Student: My starting point is an antibody Fv aimed at a plasmid stabilization protein from Burkholderiaceae.
Target sequence: MDLKFLHEALDRLETDAGFDHDLPQAVVRAYRKRLAVFRSATSRHDLLASRSLGMTCQAGGGRCRASLIDNFALVFEIVDDDSLVTVVSINSVESEMSI
Starting heavy and light chains: VH: EVQLQESGPSLVKPSQTLSLTCSVTGDSVESLILSWIRKFPGNKLEYMGYILLSGNTFYHPSLKSRISITRDTSKNQYYLQLNSVTTEDTATYYCASTEKQVWGAGTTVTVSS VL: DIVLTQSPATLSVTPGDSVSLSCRASQSVYKFLHWYQQKSHESPRLLIKYASTLESGIPSRFSGSGSGTDFTLSINSVETEDFGMYFCQQILTELPTFGGGTKLEIK

This is the structural model for those sequences.
């Protein structure tokens, strides 16, 4: 699937090996692994089947999250035709979806 | 070359619904991440919320019970609705695509009897 | 919630002075911090992105520094066009939040 990013630093964390934005390196490595899964997937079914991704989504296929490490979470969405994942944030706190 | 322009009433009575329109040119509303931000008379900024490419929304927790952000792809517009307004909702309202760093000029809304 | 506290609330200076504006976050936002300028009757304008990166088209007299909880916007030799409001914004979380602002005014 293709990726879009809410802001450019989220893109640069993947594409620039020396760029970490002062995030812990383990979090950046986990983030890149999750994005590799998104890029290799052909549908949301592939993503839901991934045990290492461990994703949860709001009802109706809205906002999704995947756990990283150190209490970070990757927040994203999948567009309706499964062509694109929009990467929204790397939260260090729980989102609304944690309920 | 994305351009944004707010329109709507300049005066709204307490307890009514504030409804604002943002007209978008230079790109499609479904291709942008689109926000509403307001500035209060004391020069405080509040990020009210945004709508994503999927149509899903994120709202400021203090507004969540009374805010709605929607879009109309046929008109290439997106909208703010704020229910049950009070005088504390008096502000200048901006539509924005902060990803593109494009802001509307802002529209001042006064909530008064 | 991440609270951003800006200080001072008002800074009165003469053109040619160099100044520093402070933004403190209630918890680490790493480098996920922007600085905006807003002049009277204008929309906010991005100055500094990601704590220290100068936005294209912004004069080099503006600079940003910091990471984590303490951030500084510096203006080397203030010009008359620089007077107005300055805001920091965190973009770490799903909903960005703004600081309370600093007013830069002529002495």
């Amino acid at each position: 699937m293709d990726l879009k990013f809410l802001h450019e630093a989220l893109d640069r964390l993947e594409t620039d090996a020396g760029f970490d934005h002062d995030l812990p390196q383990a979090v950046v490595r986990a983030y890149r692994k999750r994005l590799a899964v998104f890029r290799s997937a052909t549908s949301r079914h592939d993503l839901l089947a991934s045990r290492s991704l461990g994703m949860t989504c709001q009802a109706g296929g809205g906002r999704c999250r995947a756990s990283l490490i150190d209490n970070f979470a990757l927040v994203f969405e999948i567009v309706d035709d499964d062509s694109l994942v929009t990467v929204v944030s790397i939260n260090s706190v729980e989102s609304e979806m944690s309920i | 070359e994305v351009q944004l322009q707010e329109s709507g009433p300049s005066l709204v009575k307490p307890s009514q619904t504030l409804s604002l329109t943002c007209s978008v040119t230079g790109d499609s509303v479904e291709s942008l991440i689109l926000s509403w931000i307001r500035k209060f008379p004391g020069n405080k900024l509040e990020y009210m919320g945004y709508i994503l490419l999927s149509g899903n929304t994120f709202y400021h927790p203090s507004l969540k019970s009374r805010i709605s952000i929607t879009r109309d792809t046929s008109k290439n517009q997106y909208y703010l609705q704020l229910n049950s307004v009070t005088t504390e909702d008096t502000a200048t309202y901006y539509c924005a695509s902060t990803e593109k760093q494009v802001w509307g000029a802002g529209t001042t809304v006064t909530v008064s009897s | 919630d991440i609270v951003l506290t800006q200080s001072p609330a008002t800074l009165s200076v003469t053109p040619g002075d160099s100044v520093s504006l402070s933004c403190r976050a209630s918890q680490s936002v790493y480098k996920f911090l922007h600085w905006y300028q807003q002049k009277s009757h204008e929309s906010p304008r991005l100055l500094i992105k990601y704590a220290s990166t100068l936005e294209s088209g912004i004069p080099s007299r503006f600079s940003g520094s910091g990471s984590g909880t303490d951030f500084t916007l510096s203006i080397n030799s203030v010009e008359t066009e620089d007077f107005g409001m300055y805001f920091c914004q965190q973009i770490l979380t799903e909903l960005p939040t703004f600081g309370g602002g600093t007013k830069l005014e002529i002495k």
How does it sit?

Tutor: Both chains touch the target. Numbering is sequential along each chain. In the heavy chain, Ile33 (CDR-H1) rests against target Leu6, while CDR-H2 places Leu53 by Lys4 and Leu84, Ser54 by Glu77 and Phe58 by Arg63. In the light chain, Tyr30 and Phe32 (CDR-L1) meet Leu23, with Phe72 beside Tyr30 and His7 and His21 beside Phe32. Lys49 forms a salt bridge with Glu8, and Glu94 (CDR-L3) forms one with Arg63. All of this, outcomes included, comes from a structure prediction model, not an experiment, and real binding may differ.

Student: Take a mutant with three light-chain substitutions: p.Tyr30Phe and p.Phe32His in CDR-L1, and p.Leu92Met in CDR-L3. How does it do?

Tutor: It underperforms the parent sequence in silico by a wide margin, so the parent stays. The model finds no placement it trusts, so the new contacts can't be read. Swapping Phe32 for a more polar histidine may hurt beside Leu23, but three changes came together and none can be singled out.

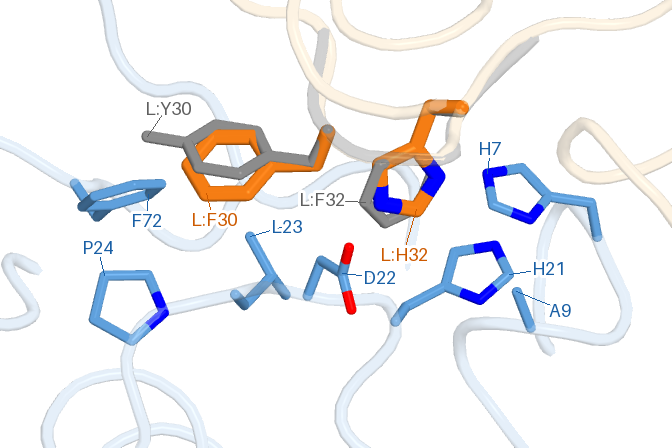
Light p.Tyr30Phe and p.Phe32His, laid onto the earlier design's pose, near target His7, His21, Leu23 and Phe72; old side chains are gray, new ones orange and target residues blue. Only one of the repeated predictions is pictured each time, with dashes for its possible hydrogen bonds; the description keeps to bonds found in a majority of the models.

Student: What about p.Ile33Phe in CDR-H1 of the heavy chain?

Tutor: This mutant comes out ahead in the prediction and becomes the parent sequence. Ile33 touches only Leu6; Phe33 reaches Phe5, Leu6 and Thr86. The larger aromatic ring probably covers more of this mostly greasy patch.

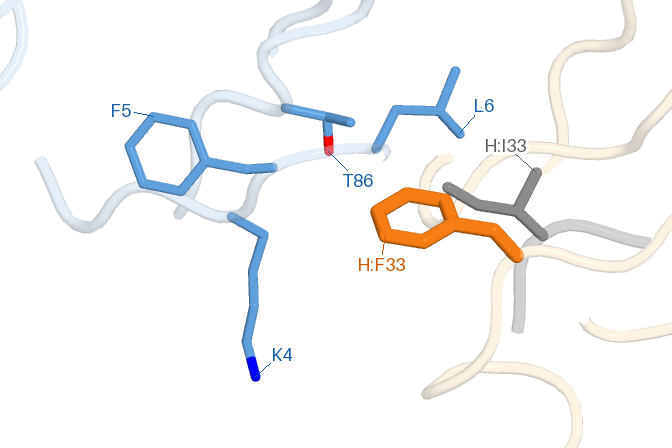
Heavy p.Ile33Phe with target Lys4, Phe5, Leu6 and Thr86.

Student: Now light p.Tyr30Arg, in CDR-L1?

Tutor: It is predicted to weaken binding severely, and the parent is kept. Tyr30 lies against Leu23 and Phe72, whereas the arginine mutant has no reliable predicted placement. A likely reason is that a charged side chain is a poor substitute for an aromatic one beside two hydrophobic residues.

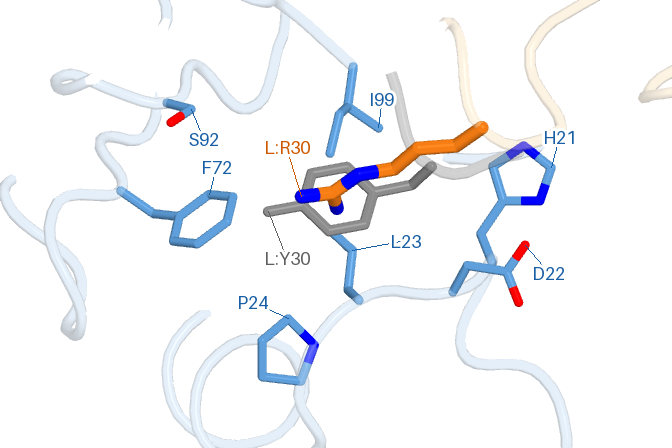
Light p.Tyr30Arg with target Leu23, Pro24 and Phe72 among the residues drawn.

Student: And heavy p.Gly55Asp, in CDR-H2?

Tutor: It outperforms the parent sequence in silico and replaces it. Yet neither Gly55 nor Asp55 holds a steady contact with the target. Nearby, Asn56 gains Gly62 and the backbone of Thr57 hydrogen-bonds to Arg63, while light Glu94 loses its salt bridge with Arg63. These mixed shifts don't explain the gain.

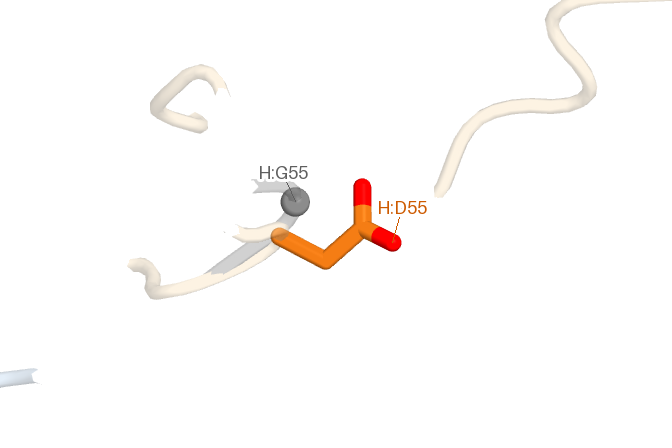
Heavy p.Gly55Asp, with no target residue close enough to be drawn.

Student: Back to heavy position 33: would p.Phe33Val do?

Tutor: No, it falls far behind in the prediction, so Phe33 remains. The phenylalanine touches Lys4, Phe5, Leu6 and Thr86; valine keeps only Leu6. Salt bridges appear elsewhere, from heavy Glu99 to Lys4 and from light Glu94 to Arg63, but they don't rescue the mutant. Valine is probably too small here.

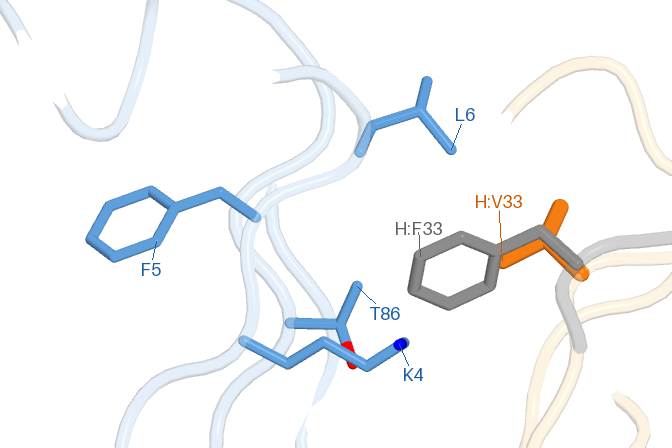
Heavy p.Phe33Val with target Lys4, Phe5, Leu6 and Thr86.

Student: Next, three heavy-chain substitutions together: p.Tyr50Asp and p.Tyr59Phe, in and near CDR-H2, and p.Thr98Ile in CDR-H3?

Tutor: The triple mutant is predicted to strengthen binding, and it becomes the parent sequence. Tyr50 sits on Leu6; Asp50 instead forms a salt bridge with Arg63, though it also lies near the like-charged Glu77. Ile98 touches Leu6, where Thr98 had no steady contact, and position 59 has none either way. Opposite charges at Arg63 and a greasier neighbor for Leu6 may both help, but the prediction doesn't divide the credit.

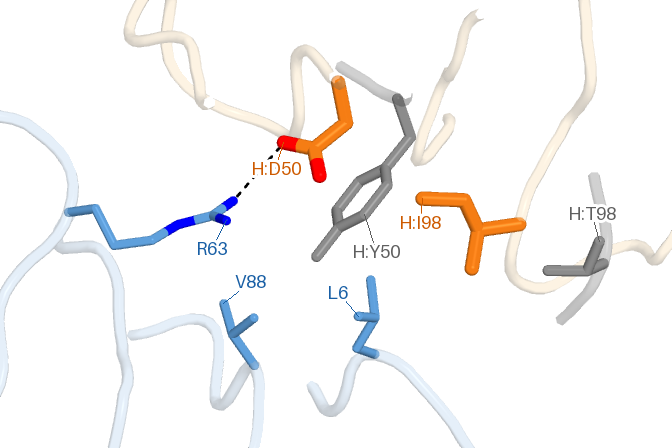
Heavy p.Tyr50Asp and p.Thr98Ile with target Leu6, Arg63 and Val88.

Student: With that background, could heavy position 33 take isoleucine again, p.Phe33Ile?

Tutor: It underperforms in silico, and by a lot; the parent keeps Phe33. Isoleucine touches Lys4 and Leu6 but loses Phe5 and Thr86, and heavy Leu52 and Ile98 also let go of Leu6. Being hydrophobic doesn't seem to be enough: the aromatic ring's size and shape appear to matter.

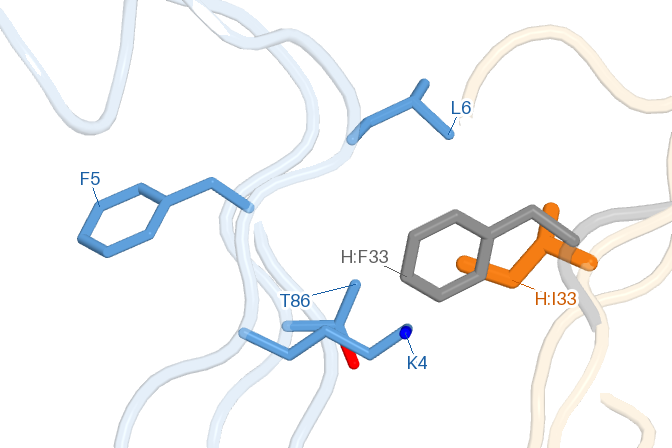
Heavy p.Phe33Ile with target Lys4, Phe5, Leu6 and Thr86.

Student: Light p.Tyr30Phe was part of the first mutant. What does it do alone?

Tutor: It runs level with the parent sequence in the prediction, so the parent is unchanged. Both side chains touch Leu23, Pro24 and Phe72, which suggests that the ring does the work and the tyrosine hydroxyl adds little.

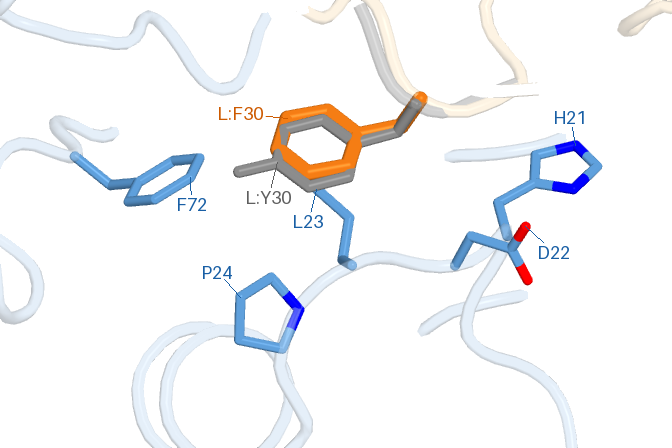
Light p.Tyr30Phe with target Leu23, Pro24 and Phe72 among the residues drawn.

Student: And its neighbor, light p.Phe32Ile?

Tutor: That one is predicted to weaken binding greatly, and it is not carried forward. Phe32 touches Ala9, His21, Leu23 and Ile90; Ile32 keeps only His21. The smaller, non-aromatic side chain probably can't span the same surface.

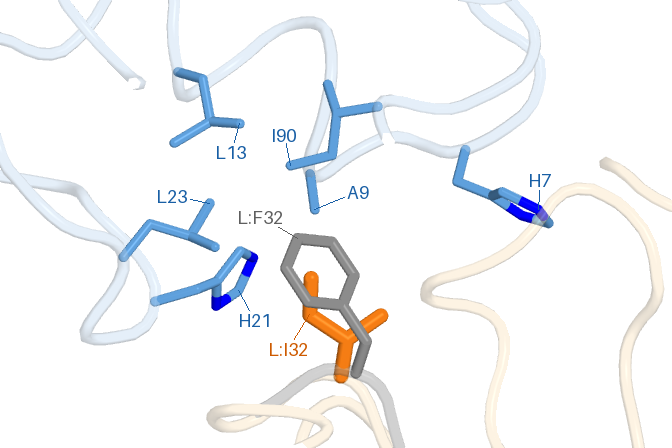
Light p.Phe32Ile with target Ala9, His21, Leu23 and Ile90 among the residues drawn.

Student: What if heavy p.Phe58Leu (CDR-H2) joins light p.Tyr30Asp and p.Phe32Pro?

Tutor: This mutant comes out far behind in the prediction, leaving the parent in place. Again there is no trustworthy placement, so its contacts are unknown. Two light-chain aromatics vanish at once, one of them for a charged residue, which may well be costly, but the three effects can't be separated.

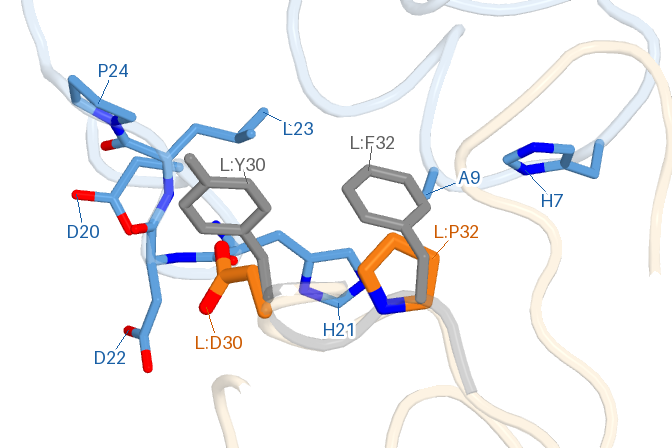
Light p.Tyr30Asp and p.Phe32Pro, laid onto the earlier design's pose, near target His7, Ala9, His21 and Leu23.

Student: Then light p.Glu94Leu, in CDR-L3?

Tutor: It does much worse than the parent sequence in silico, so Glu94 stays. The glutamate has salt bridges with Arg63 and Arg65, plus hydrogen bonds around Asn91 to Val93. Leucine retains only the contact with Val75. Losing a negative charge that faces two arginines is the likeliest cause.

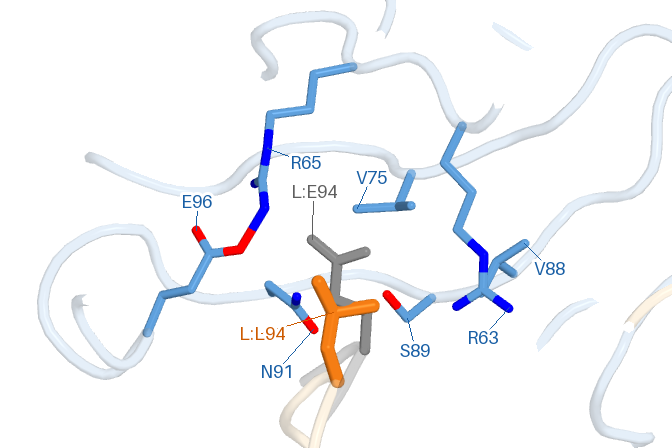
Light p.Glu94Leu with target Arg63, Arg65, Val75 and Asn91 among the residues drawn.

Student: How about a pair, heavy p.Glu99Asp in CDR-H3 with light p.Thr93Asn in CDR-L3?

Tutor: The pair comes out ahead in the prediction and is the new parent sequence. Heavy position 99 has little or no contact before or after. Asn93 still touches Asn91, and its side chain adds a hydrogen bond to the backbone of Ser92. That polar contact may contribute, though neither substitution is tested alone.

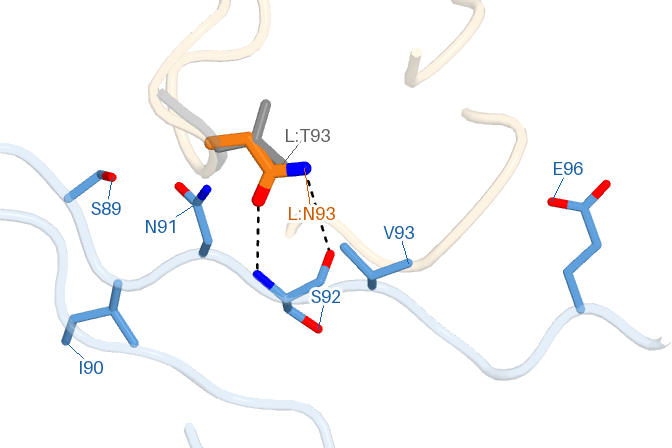
Light p.Thr93Asn with target Ile90, Asn91 and Ser92 among the residues drawn.

Student: Could heavy position 33 be polar, as in p.Phe33Ser?

Tutor: It is predicted to weaken binding, so the parent holds. Ser33 only grazes Leu6, while Phe5 and Thr86 are lost. Heavy Asp99 picks up a salt bridge with Lys4, which evidently doesn't compensate. A small polar side chain probably leaves this patch poorly covered.

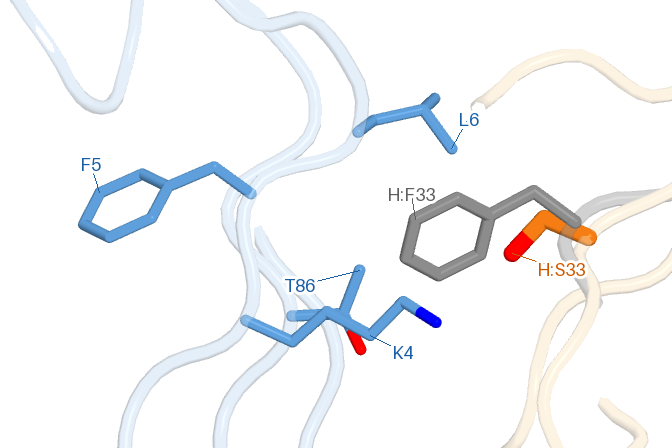
Heavy p.Phe33Ser with target Lys4, Phe5, Leu6 and Thr86.

Student: And heavy p.Asp50Thr and p.Ser54Leu, both in CDR-H2, with light p.Glu94Thr?

Tutor: The mutant underperforms in silico by a large margin and is dropped. Thr50 has no steady contact, Leu54 keeps Val79 but loses its hydrogen bond to Glu77, and Thr94 still hydrogen-bonds to Ser89 and Asn91 without reaching the arginines. Removing two negative charges near Arg63 fits the loss, but the blame is shared.

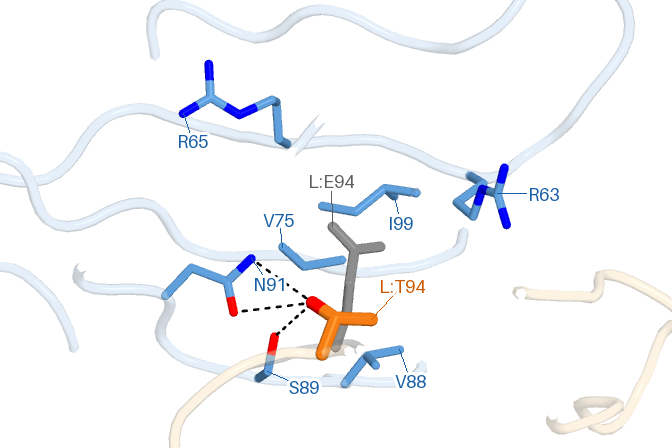
Light p.Glu94Thr with target Arg63, Arg65, Ser89 and Asn91 among the residues drawn.

Student: What of heavy p.Phe58Ser with light p.Tyr30Trp?

Tutor: Together they come out behind in the prediction, and the parent sequence remains. Trp30 touches the same Leu23, Pro24 and Phe72 as tyrosine does, whereas Ser58 has almost no contact with Arg63. The lost bulk at 58 is the more visible change, but that doesn't prove it responsible.

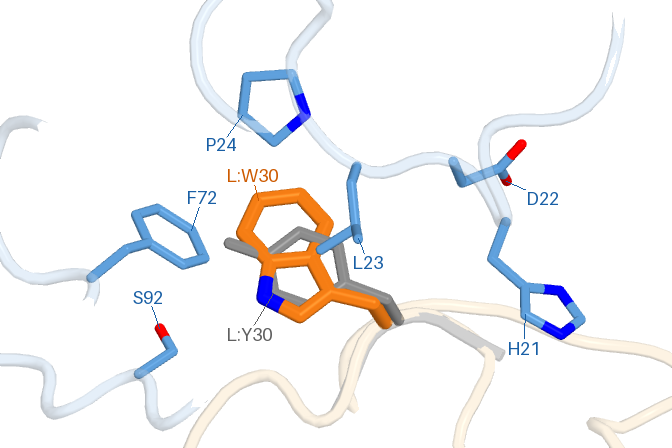
Light p.Tyr30Trp with target Leu23, Pro24 and Phe72 among the residues drawn.

Student: And heavy p.Asn56Leu (CDR-H2) with light p.Tyr30Ile and p.Phe32Trp?

Tutor: This combination is predicted to weaken binding, so the parent is retained. Leu56 stays by Gly61 and Gly62 but can't make asparagine's side-chain hydrogen bond to the Gly61 backbone. Ile30 still touches Leu23 and Phe72; Trp32 gains Leu10 and Leu13 but loses Leu23. Which change costs most is unclear.

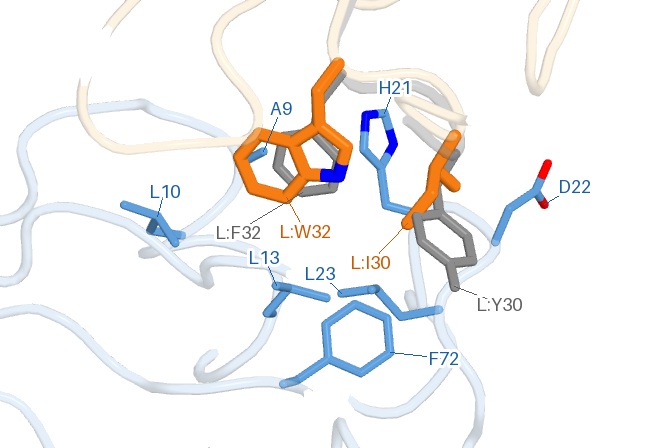
Light p.Tyr30Ile and p.Phe32Trp with target Ala9, Leu13, His21 and Leu23 among the residues drawn.

Student: So which design finishes on top?

Tutor: The parent sequence set by heavy p.Glu99Asp and light p.Thr93Asn, which also carries heavy Phe33, Asp50, Asp55, Phe59 and Ile98. It is predicted to bind far better than the starting design.
Final heavy and light chains: VH: EVQLQESGPSLVKPSQTLSLTCSVTGDSVESLFLSWIRKFPGNKLEYMGDILLSDNTFFHPSLKSRISITRDTSKNQYYLQLNSVTTEDTATYYCASIDKQVWGAGTTVTVSS VL: DIVLTQSPATLSVTPGDSVSLSCRASQSVYKFLHWYQQKSHESPRLLIKYASTLESGIPSRFSGSGSGTDFTLSINSVETEDFGMYFCQQILNELPTFGGGTKLEIK

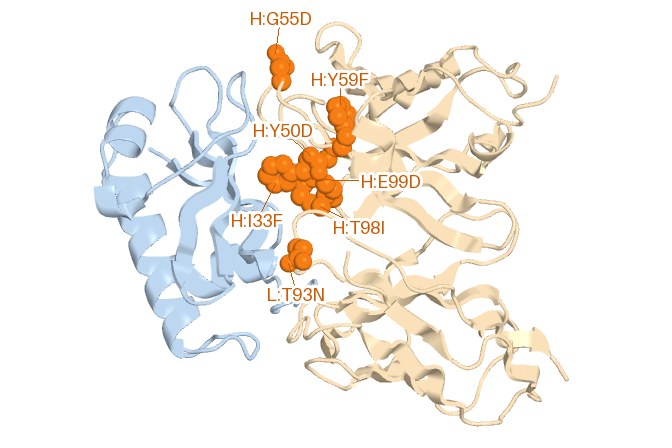
The whole final complex, target pale blue and binder pale orange, with side chains that differ from the start as orange spheres.

Student: What does this target want from a binder?

Tutor: The predictions favor aromatic rings on its greasy patches. Heavy 33 is the clearest case: phenylalanine beats isoleucine, valine and serine against Phe5, Leu6 and Thr86. Light 32 also favors phenylalanine; isoleucine alone is far worse, and histidine, proline and tryptophan appear only in losing combinations. At light 30, tyrosine and phenylalanine are equivalent and arginine is strongly disfavored; tryptophan's own effect is unknown.

Around Arg63 and Arg65, the predictions favor negative charge. Light Glu94 should stay, since leucine alone is costly. Heavy Asp50 fits the same idea, but it was gained and lost only alongside other changes. Heavy Phe58, also by Arg63, was replaced only in losing combinations, so keeping it is the cautious choice. Light Asn93 suits the strand's backbone at Ser92, with its share of the credit unsettled, and heavy Asp55 helps for reasons the contacts don't show.

What to avoid, then, is shrinking the ring at heavy 33 or light 32, putting arginine at light 30, or giving up the charge at light 94.